Researcher: The target is a prophage protein: MTEANLQRNNYEGLCLAPDSFANNIHDLLCAVVVLQMSDNDAIKRTGDEVLEFARCYAEAAAEKELSS

The starting nanobody, numbered sequentially like the target, is: QVQLVESGGGSVQAGGSLRLSCAASGRTANIVTMAWFRQAPGKERENVAVIGLILGTTYYAESVKGRFTISRDNAKNTVYLQMNSLKPEDTAVYYCAALQVVASPSGRLVLAEYWGQGTQVTVSS

In silico complex, binder last:
Amino acid sequence: MTEANLQRNNYEGLCLAPDSFANNIHDLLCAVVVLQMSDNDAIKRTGDEVLEFARCYAEAAAEKELSS
Amino acid sequence: QVQLVESGGGSVQAGGSLRLSCAASGRTANIVTMAWFRQAPGKERENVAVIGLILGTTYYAESVKGRFTISRDNAKNTVYLQMNSLKPEDTAVYYCAALQVVASPSGRLVLAEYWGQGTQVTVSS
């Protein structure tokens, strides 16, 4: 369980508002693509971690929209 | 903005064990991975072990598989490296590293890299 989910207007300090979400998710996914293209297993796995972080952020944003 | 402090280094005879700790402090939200690296005199720094803080998966260099274990304390931003069956070739300065998702001054998200000052491990034959 992450403590970040206790902050109703953000996820881990990232704003959940639609404009901020779109920009942040773009940056996160760009990082994921670069990391997952690496030949180095440790770097690829960091890409998997960033992808899961991005998924959790998107889930928080989606849940906020459903509760509004 | 993140400080990493290693501890637990020291001298031990071959076949012995040591446990390294790395405590992260400061603005530690959004750290996605933590890792141990080592550097022996005259050699390049090499990755030893990695732990993902989101998925919990681990990676080990082939030279340490089966002997070293990376783990974390969920209640603290602390990562450990349990080193068993130590060999003289494990002698090195061990560094803790972390990767964090941060906003750059431009507002773009980037991965920031942090390093500790290192802790010496010496394995005598």
């Amino acid at each position: 369980m992450t403590e970040a989910n206790l902050q109703r207007n953000n996820y881990e300090g990232l704003c959940l508002a639609p404009d901020s979400f779109a920009n942040n998710i773009h940056d996160l996914l760009c990082a994921v693509v670069v990391l997952q293209m690496s030949d180095n297993d440790a770097i690829k796995r960091t890409g998997d971690e960033v992808l899961e972080f991005a998924r959790c952020y998107a889930e928080a944003a989606a849940e906020k929209e459903l509760s509004s | 903005q993140v400080q990493l402090v290693e501890s637990g280094g020291g001298s031990v005879q071959a076949g012995g064990s040591l446990r390294l700790s790395c405590a992260a402090s400061g603005r530690t939200a959004n750290i996605v991975t933590m890792a141990w690296f080592r550097q022996a005199p005259g050699k390049e720094r090499e990755n030893v072990a990695v732990i993902g803080l989101i998925l919990g998966t681990t990676y080990y260099a082939e030279s340490v598989k089966g002997r070293f274990t990376i783990s974390r304390d969920n209640a603290k931003n602390t990562v450990y490296l349990q080193m068993n069956s130590l060999k003289p070739e494990d002698t090195a300065v061990y560094y803790c590293a972390a990767l964090q998702v941060v906003a750059s001054p431009s507002g773009r998200l980037v991965l920031a890299e942090y390093w500790g000052q290192g802790t010496q491990v010496t394995v005598s034959s």

Modeller: All structures and outcomes here are computational predictions about the interface, not measurements.

Researcher: The first round makes A29S and G52D in the binder. Ala29 grazes target Glu12, and Gly52 grazes target Glu49. What happens to binding?

Modeller: It is predicted to deteriorate, so the starting design remains the incumbent, our best so far. Ser29 hydrogen-bonds to Glu12, but Asp52 presses against Glu49 and the pose shifts. Repulsion between their negative charges may contribute, as may crowding.

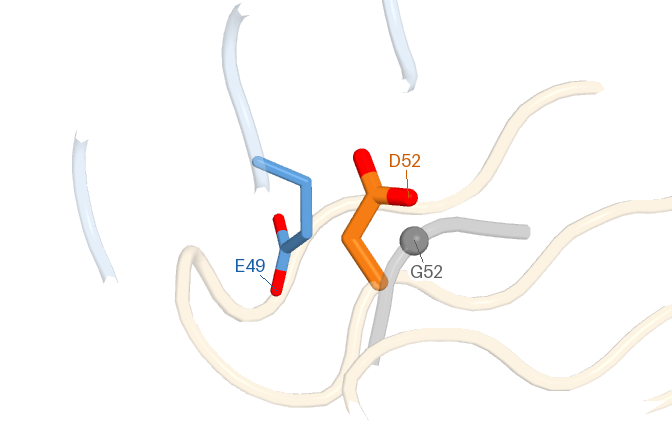
G52D beside target Glu49, with the old side chain gray, the new one orange and the target blue. The close-ups each come from a single predicted structure, whose polar contacts are dashed; the description keeps to bonds found in a majority of the models.

Researcher: Next come L53W and L109I. Leu53's backbone hydrogen-bonds to target Glu49; Leu109, in CDR3, lies against target Leu14, Asn24, Asp27 and Leu28. A better or a worse binder?

Modeller: Neither; predicted binding stays comparable, and the incumbent stays. Trp53 keeps the bond, which needs no particular side chain. Ile109 loses Leu14 but retains its other partners.

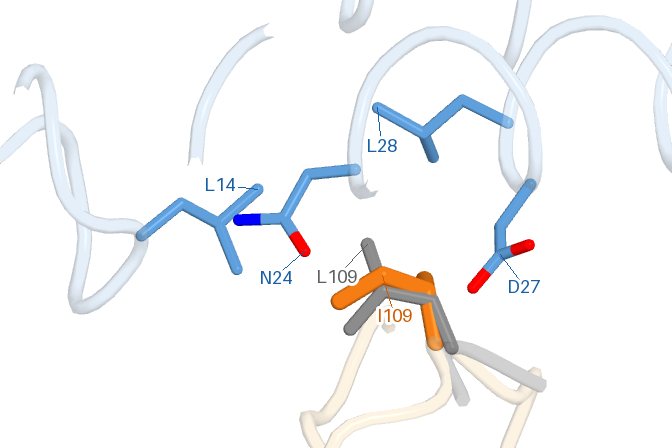
L109I among target Leu14, Asn24, Asp27 and Leu28.

Researcher: In CDR1, Asn30 hydrogen-bonds to target Glu12's backbone and touches Phe53. In CDR2, Tyr59 meets target Asp41, Ala42 and Arg45. Is the N30R, Y59I variant a weaker or stronger partner?

Modeller: Far stronger, the prediction suggests, and it becomes the incumbent. Arg30 keeps those contacts and adds target Leu14, Ile59 rests on Asp41 and Arg45, and binder Thr33 gains a hydrogen bond to target Thr46. Arginine's length and positive charge plausibly suit this acidic and hydrophobic patch, though this round cannot separate the mutations.

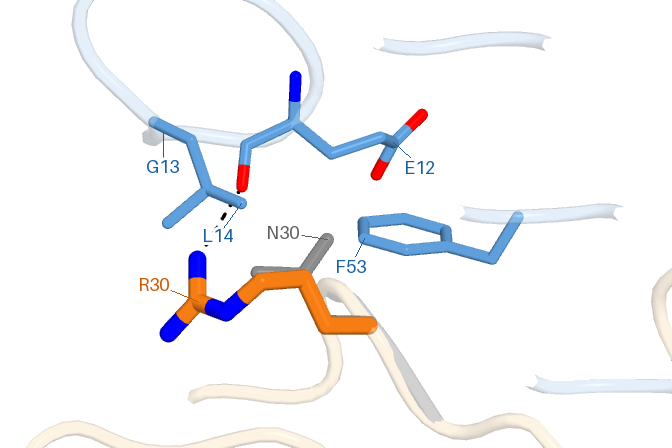
N30R with target Glu12, Gly13, Leu14 and Phe53.

Researcher: Now R30N with T57I. Arg30 spans target Glu12, Leu14 and Phe53, while CDR2's Thr57 only brushes target Glu49. Pick the word: stronger or weaker?

Modeller: Much weaker, as modelled, so neither is kept. Ile57 reaches target Arg45, but Asn30 loses Leu14, and binder Thr33 and Leu53 lose their hydrogen bonds to the target. Those losses probably outweigh the gain.

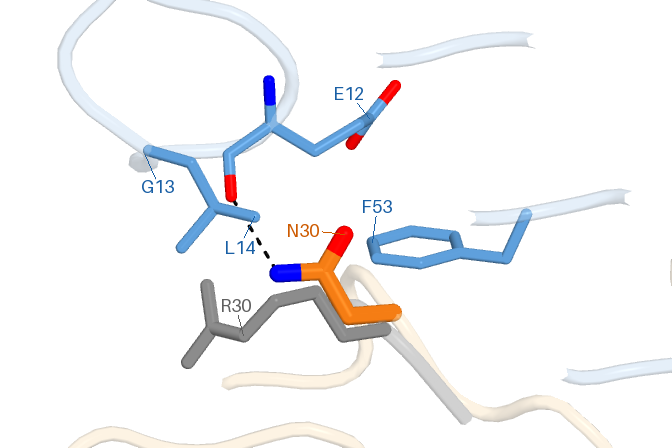
R30N near target Glu12, Leu14 and Phe53.

Researcher: G52R replaces the glycine skimming target Glu49, and L109I the leucine against target Leu14, Asn24, Asp27 and Leu28. Determine whether binding rises.

Modeller: No, predicted binding falls sharply, and both are dropped. No reliable binding arrangement emerges, so contacts cannot explain it. Since L109I was tolerated earlier, I suspect arginine is too bulky at binder position 52, despite a charge that complements Glu49.

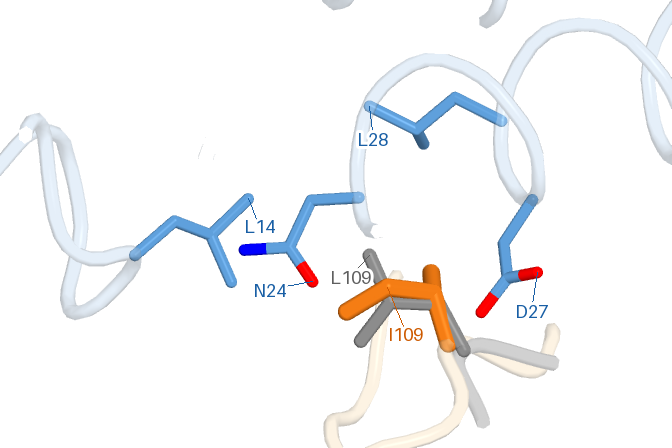
L109I beside target Leu14, Asn24, Asp27 and Leu28.

Researcher: What happens when the binder carries R30N and A103P? Arg30 contacts target Glu12, Leu14 and Phe53; Ala103, in CDR3, has no consistent partner.

Modeller: Binding is expected to deteriorate greatly, so the incumbent stands. Pro103 finds no steady contact either, and Asn30 again loses Leu14. That points toward arginine's reach mattering, although proline could also constrain CDR3 unfavorably.

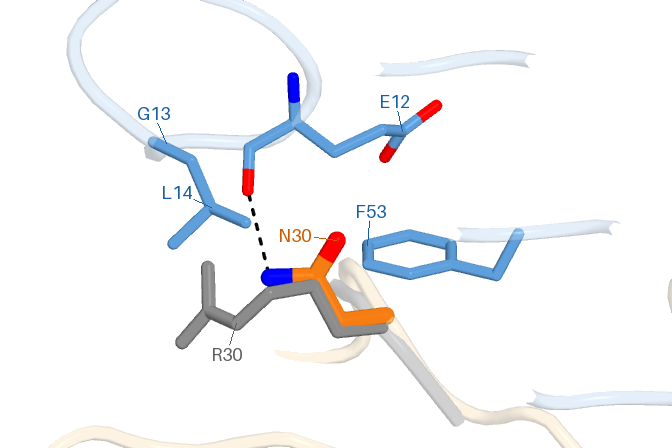
R30N facing target Glu12, Leu14 and Phe53.

Researcher: In CDR3, Gly107 grazes target Asp27, and Leu111 leans on target Leu35. Do G107N and L111I make a better or a worse binder?

Modeller: Neither; it is computed to be comparable and is not adopted. Asn107 still hardly meets Asp27, while Ile111 trades Leu35 for target Ala31, plausibly an even exchange of hydrophobic contacts.

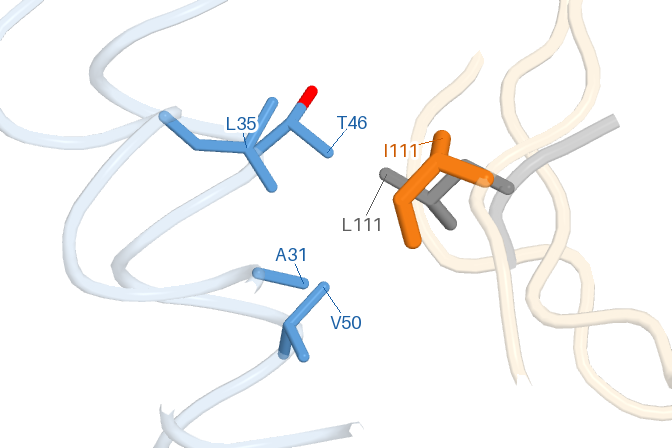
L111I with target Ala31, Leu35, Thr46 and Val50.

Researcher: Binder Thr33 hydrogen-bonds to target Thr46, and binder Gly107 sits at the edge of target Asp27. Is the T33I, G107A variant a weaker or stronger partner?

Modeller: Weaker, by prediction, so both are discarded. Ala107 remains peripheral. Ile33 touches target Thr46 and Glu49 but lacks the hydroxyl for the hydrogen bond, and binder Leu99 and Leu111 lose contacts. The added packing apparently fails to compensate.

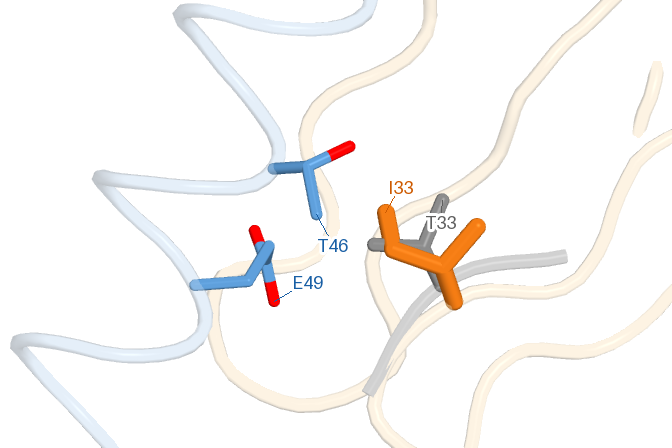
T33I beside target Thr46 and Glu49.

Researcher: Next are I54V and I59Y. CDR2's Ile54 lies across target Glu49, Glu52 and Phe53, and Ile59 against target Asp41 and Arg45. Which word fits, stronger or weaker?

Modeller: Weaker in the prediction; both isoleucines stay. The shorter Val54 keeps its backbone bond to Glu49 but no longer nestles against it, and Tyr59 exchanges Arg45 for target Ala42. Either change could be responsible.

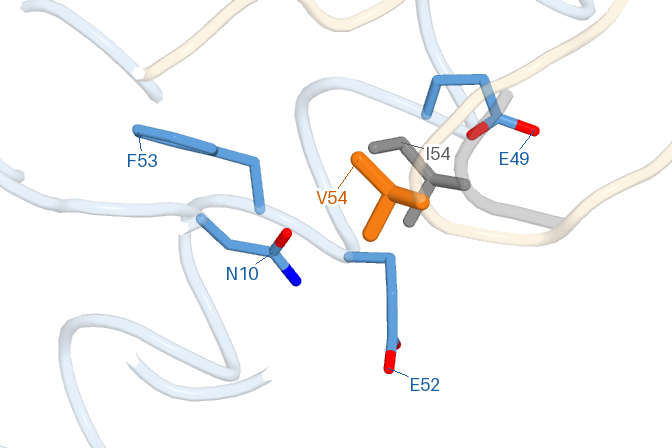
I54V with target Asn10, Glu49, Glu52 and Phe53.

Researcher: Take I59Y alone, replacing the isoleucine on target Asp41 and Arg45. Does binding rise?

Modeller: No, computed binding falls, so Ile59 is retained on its own merit. Tyr59 touches target Asp41 and Ala42 but leaves Arg45, and binder Thr33 loses its hydrogen bond to target Thr46. The more compact isoleucine may let this target helix seat better.

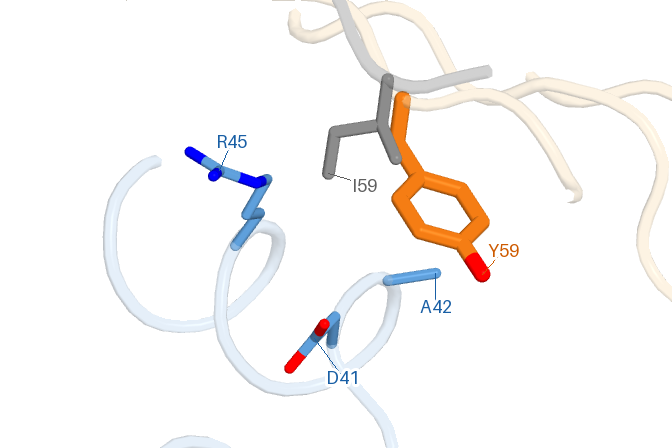
I59Y against target Asp41, Ala42 and Arg45.

Researcher: CDR1's Val32 lightly touches target Thr46, Glu49 and Val50; Leu109 sits among target Leu14, Asn24, Asp27 and Leu28. What happens with V32N and L109N?

Modeller: Predicted binding deteriorates severely, and neither is kept. The binder cannot be placed with confidence, so there are no contacts to read. Putting polar amides beside hydrophobic target residues is a plausible cost, since burying an amide sacrifices its hydrogen bonds to water.

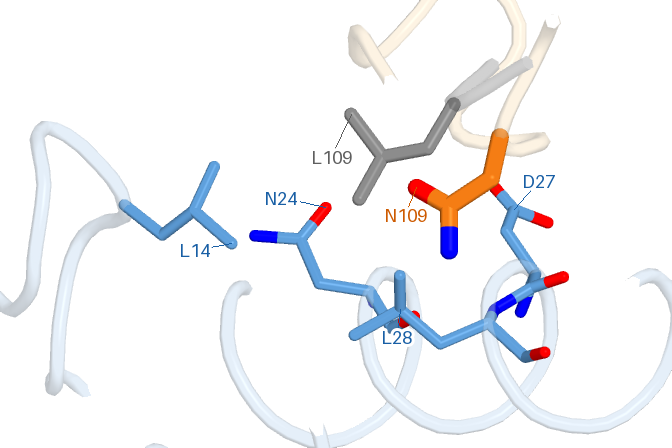
L109N, with the variant laid onto the earlier design's pose, near target Leu14, Asn24, Asp27 and Leu28.

Researcher: R30N now comes with T33P. Arg30 reaches target Glu12, Leu14 and Phe53, and Thr33 bonds to target Thr46. Is this a better or a worse binder?

Modeller: A worse one, as modelled, leaving the incumbent in place. Asn30 gives up Leu14, Pro33 touches Thr46 without a hydrogen bond, and binder Ile54 comes off target Phe53. Both mutations may contribute.

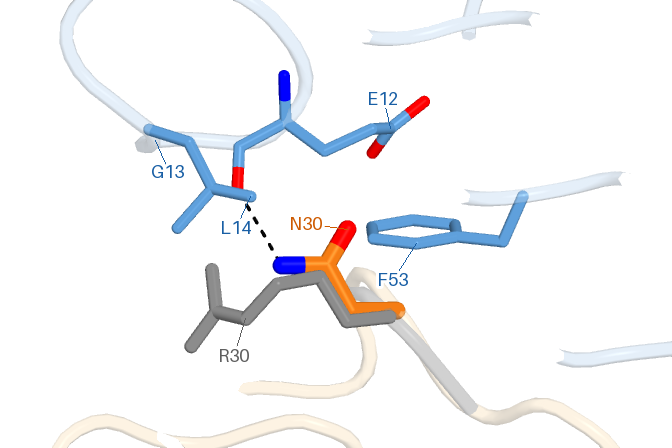
R30N alongside target Glu12, Leu14 and Phe53.

Researcher: L109I by itself changes the residue contacting target Leu14, Asn24, Asp27 and Leu28. A weaker or stronger partner?

Modeller: Weaker, it appears from the prediction, so Leu109 stays. Ile109 preserves the backbone bond to Asp27 but misses Leu14, probably because it branches closer to the backbone. The same loss showed no net cost alongside L53W in the starting design, so its importance seems to depend on the rest of the binder.

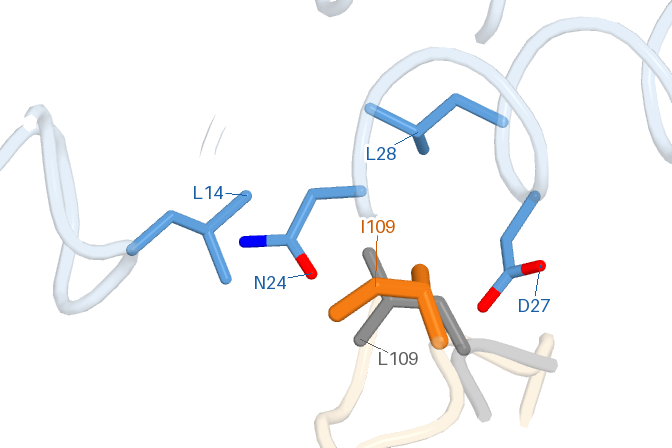
L109I with target Leu14, Asn24, Asp27 and Leu28.

Researcher: G52A and T57L alter CDR2 residues that both just brush target Glu49. Choose a word: stronger or weaker?

Modeller: Far weaker, by prediction, and both are rejected. Ala52 presses on Glu49, Leu57 scarcely reaches target Arg45, and the pose shifts. Acidic, basic and small nonpolar replacements for Gly52 have all accompanied disturbed or uncertain poses, suggesting little room there, although none came alone.

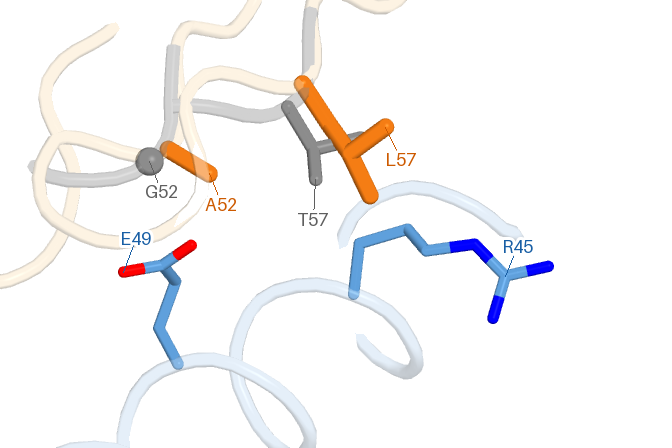
T57L and G52A near target Arg45 and Glu49.

Researcher: Leu99, in CDR3, rests against target Thr46. Determine whether binding rises after L99W.

Modeller: Yes, it is predicted to rise, and this becomes the incumbent. Trp99 covers target Ala42 and Ile43 as well as Thr46, and binder framework residue Phe37 now meets Ala42. The broad indole ring likely buries hydrophobic helix surface that leucine could not reach.

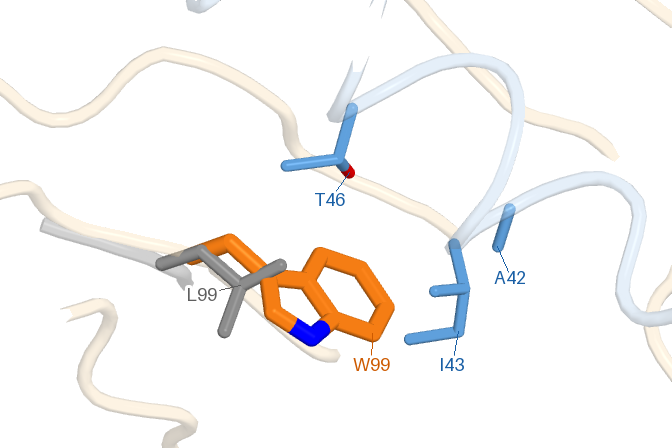
L99W against target Ala42, Ile43 and Thr46.

Researcher: The binder's Val50, in CDR2, touches target Ala42 and Arg45. Its Leu111 now touches the target's Leu35, Thr46 and Val50. What happens with V50I and L111I?

Modeller: Binding is expected to improve, and both join the incumbent. Ile50 adds target Asp41, while Ile111 settles on target Ala31 and Val50. Ile50's extra carbon may fill spare space, and L111I was earlier part of a neutral pair, but neither mutation is isolated.

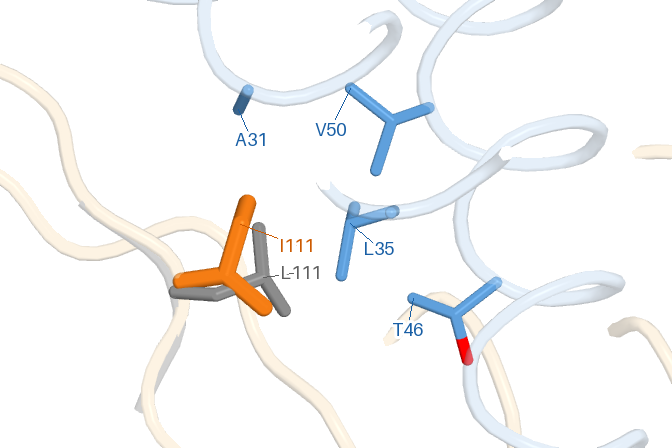
L111I among target Ala31, Leu35, Thr46 and Val50.

Researcher: Binder Val32 now contacts target Glu49, and binder Ile50 contacts target Asp41, Ala42 and Arg45. Do V32Y and I50M give a better or a worse binder?

Modeller: A much worse one, as computed; neither carries forward. Tyr32 meets target Thr46, Glu49 and Val50, and Met50 swaps Asp41 for Thr46. Meanwhile binder Thr33 loses its hydrogen bond, and Trp99 loses target Ala42 and Ile43. Crowding around Thr46 may displace these neighbors.

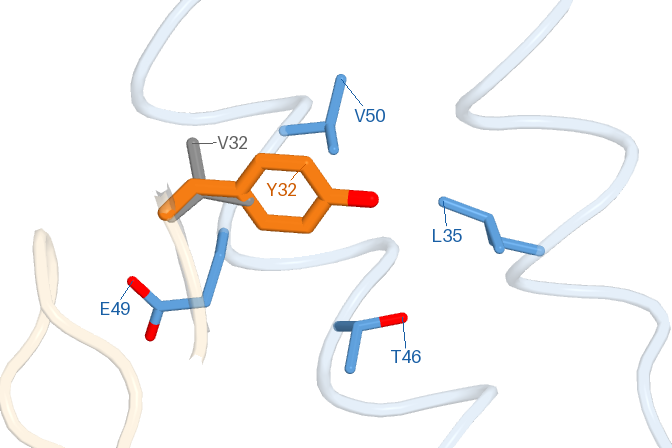
V32Y with target Leu35, Thr46, Glu49 and Val50.

Researcher: CDR3's Val101 sits on target Leu28. Is the V101M variant a weaker or stronger partner?

Modeller: Weaker, the prediction indicates, so valine stays. Met101 extends to target Val50 and Phe53, but binder Arg30 loses target Leu14, and binder Ile111 loses target Ala31 and Val50. The longer side chain seems to gain contacts at its neighbors' expense.

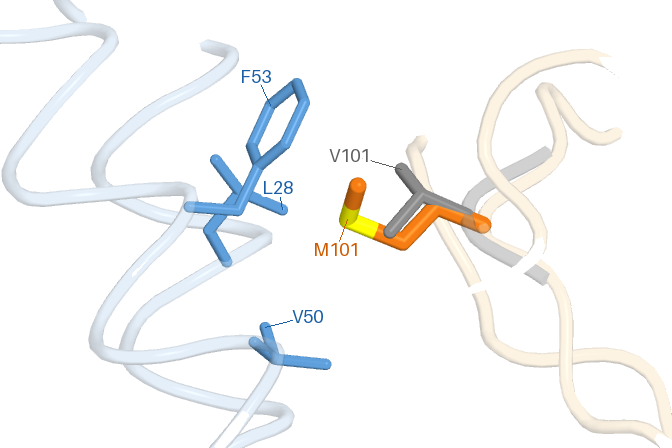
V101M beside target Leu28, Val50 and Phe53.

Researcher: V32R and I59R replace the valine on target Glu49 and the isoleucine on target Arg45. Which word applies, stronger or weaker?

Modeller: Much weaker, as modelled, and the incumbent holds. The binder adopts a different pose: Arg32 has no lasting contact, while Arg59 forms a salt bridge with Glu49 and touches target Phe53. That charge pairing probably cannot replace the original fit.

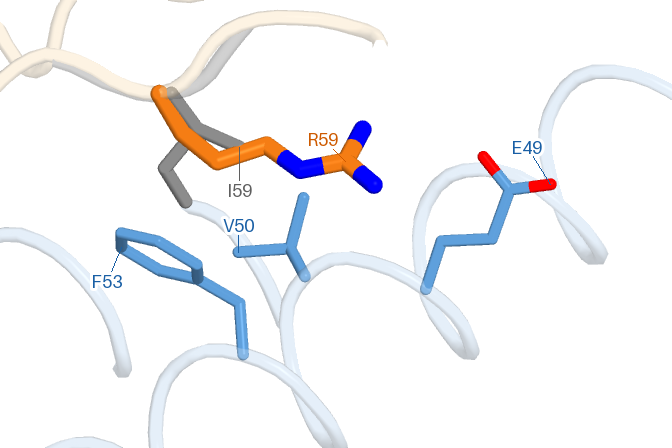
I59R, with the old binder laid onto the new pose, near target Glu49, Val50 and Phe53.

Researcher: Which design is best overall?

Modeller: The one carrying N30R, V50I, Y59I, L99W and L111I, predicted to bind far better than the start, with a confidently modelled interface: QVQLVESGGGSVQAGGSLRLSCAASGRTARIVTMAWFRQAPGKERENVAIIGLILGTTIYAESVKGRFTISRDNAKNTVYLQMNSLKPEDTAVYYCAAWQVVASPSGRLVIAEYWGQGTQVTVSS

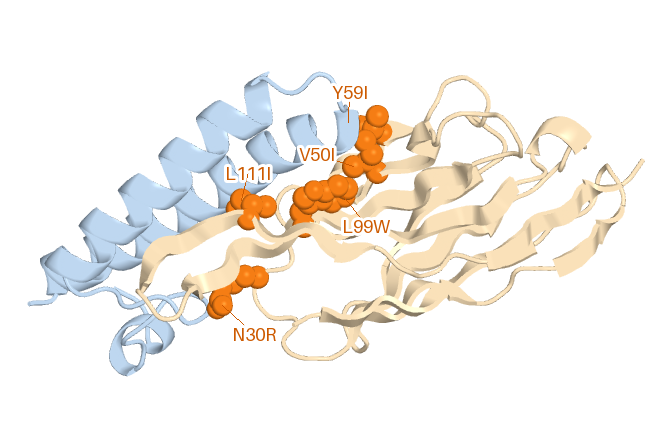
The whole final complex, with the target pale blue, the binder pale orange and side chains that differ from the start as orange spheres.

Researcher: What does this target want from a binder?

Modeller: The predictions favor closely fitted hydrophobic side chains against its helices. Single mutations support tryptophan at binder position 99, over target Ala42, Ile43 and Thr46; isoleucine at 59, on target Arg45; compact valine at 101, on target Leu28; and leucine at 109, reaching target Leu14.

With less certainty, because the mutations were paired, they favor the binder's long Arg30 spanning target Glu12, Leu14 and Phe53, its Thr33 hydroxyl at target Thr46, and isoleucines at its positions 50 and 54. Leucine or isoleucine serves at 111. Backbone hydrogen bonds tie binder residues 53 to 55 to target Glu49, and 109 to target Asp27.

They argue against replacing binder Gly52, putting long or bulky side chains at binder positions 32 and 50, and making 32 and 109 polar. Above all, they discourage gaining a contact or salt bridge at the price of neighboring contacts or the pose itself.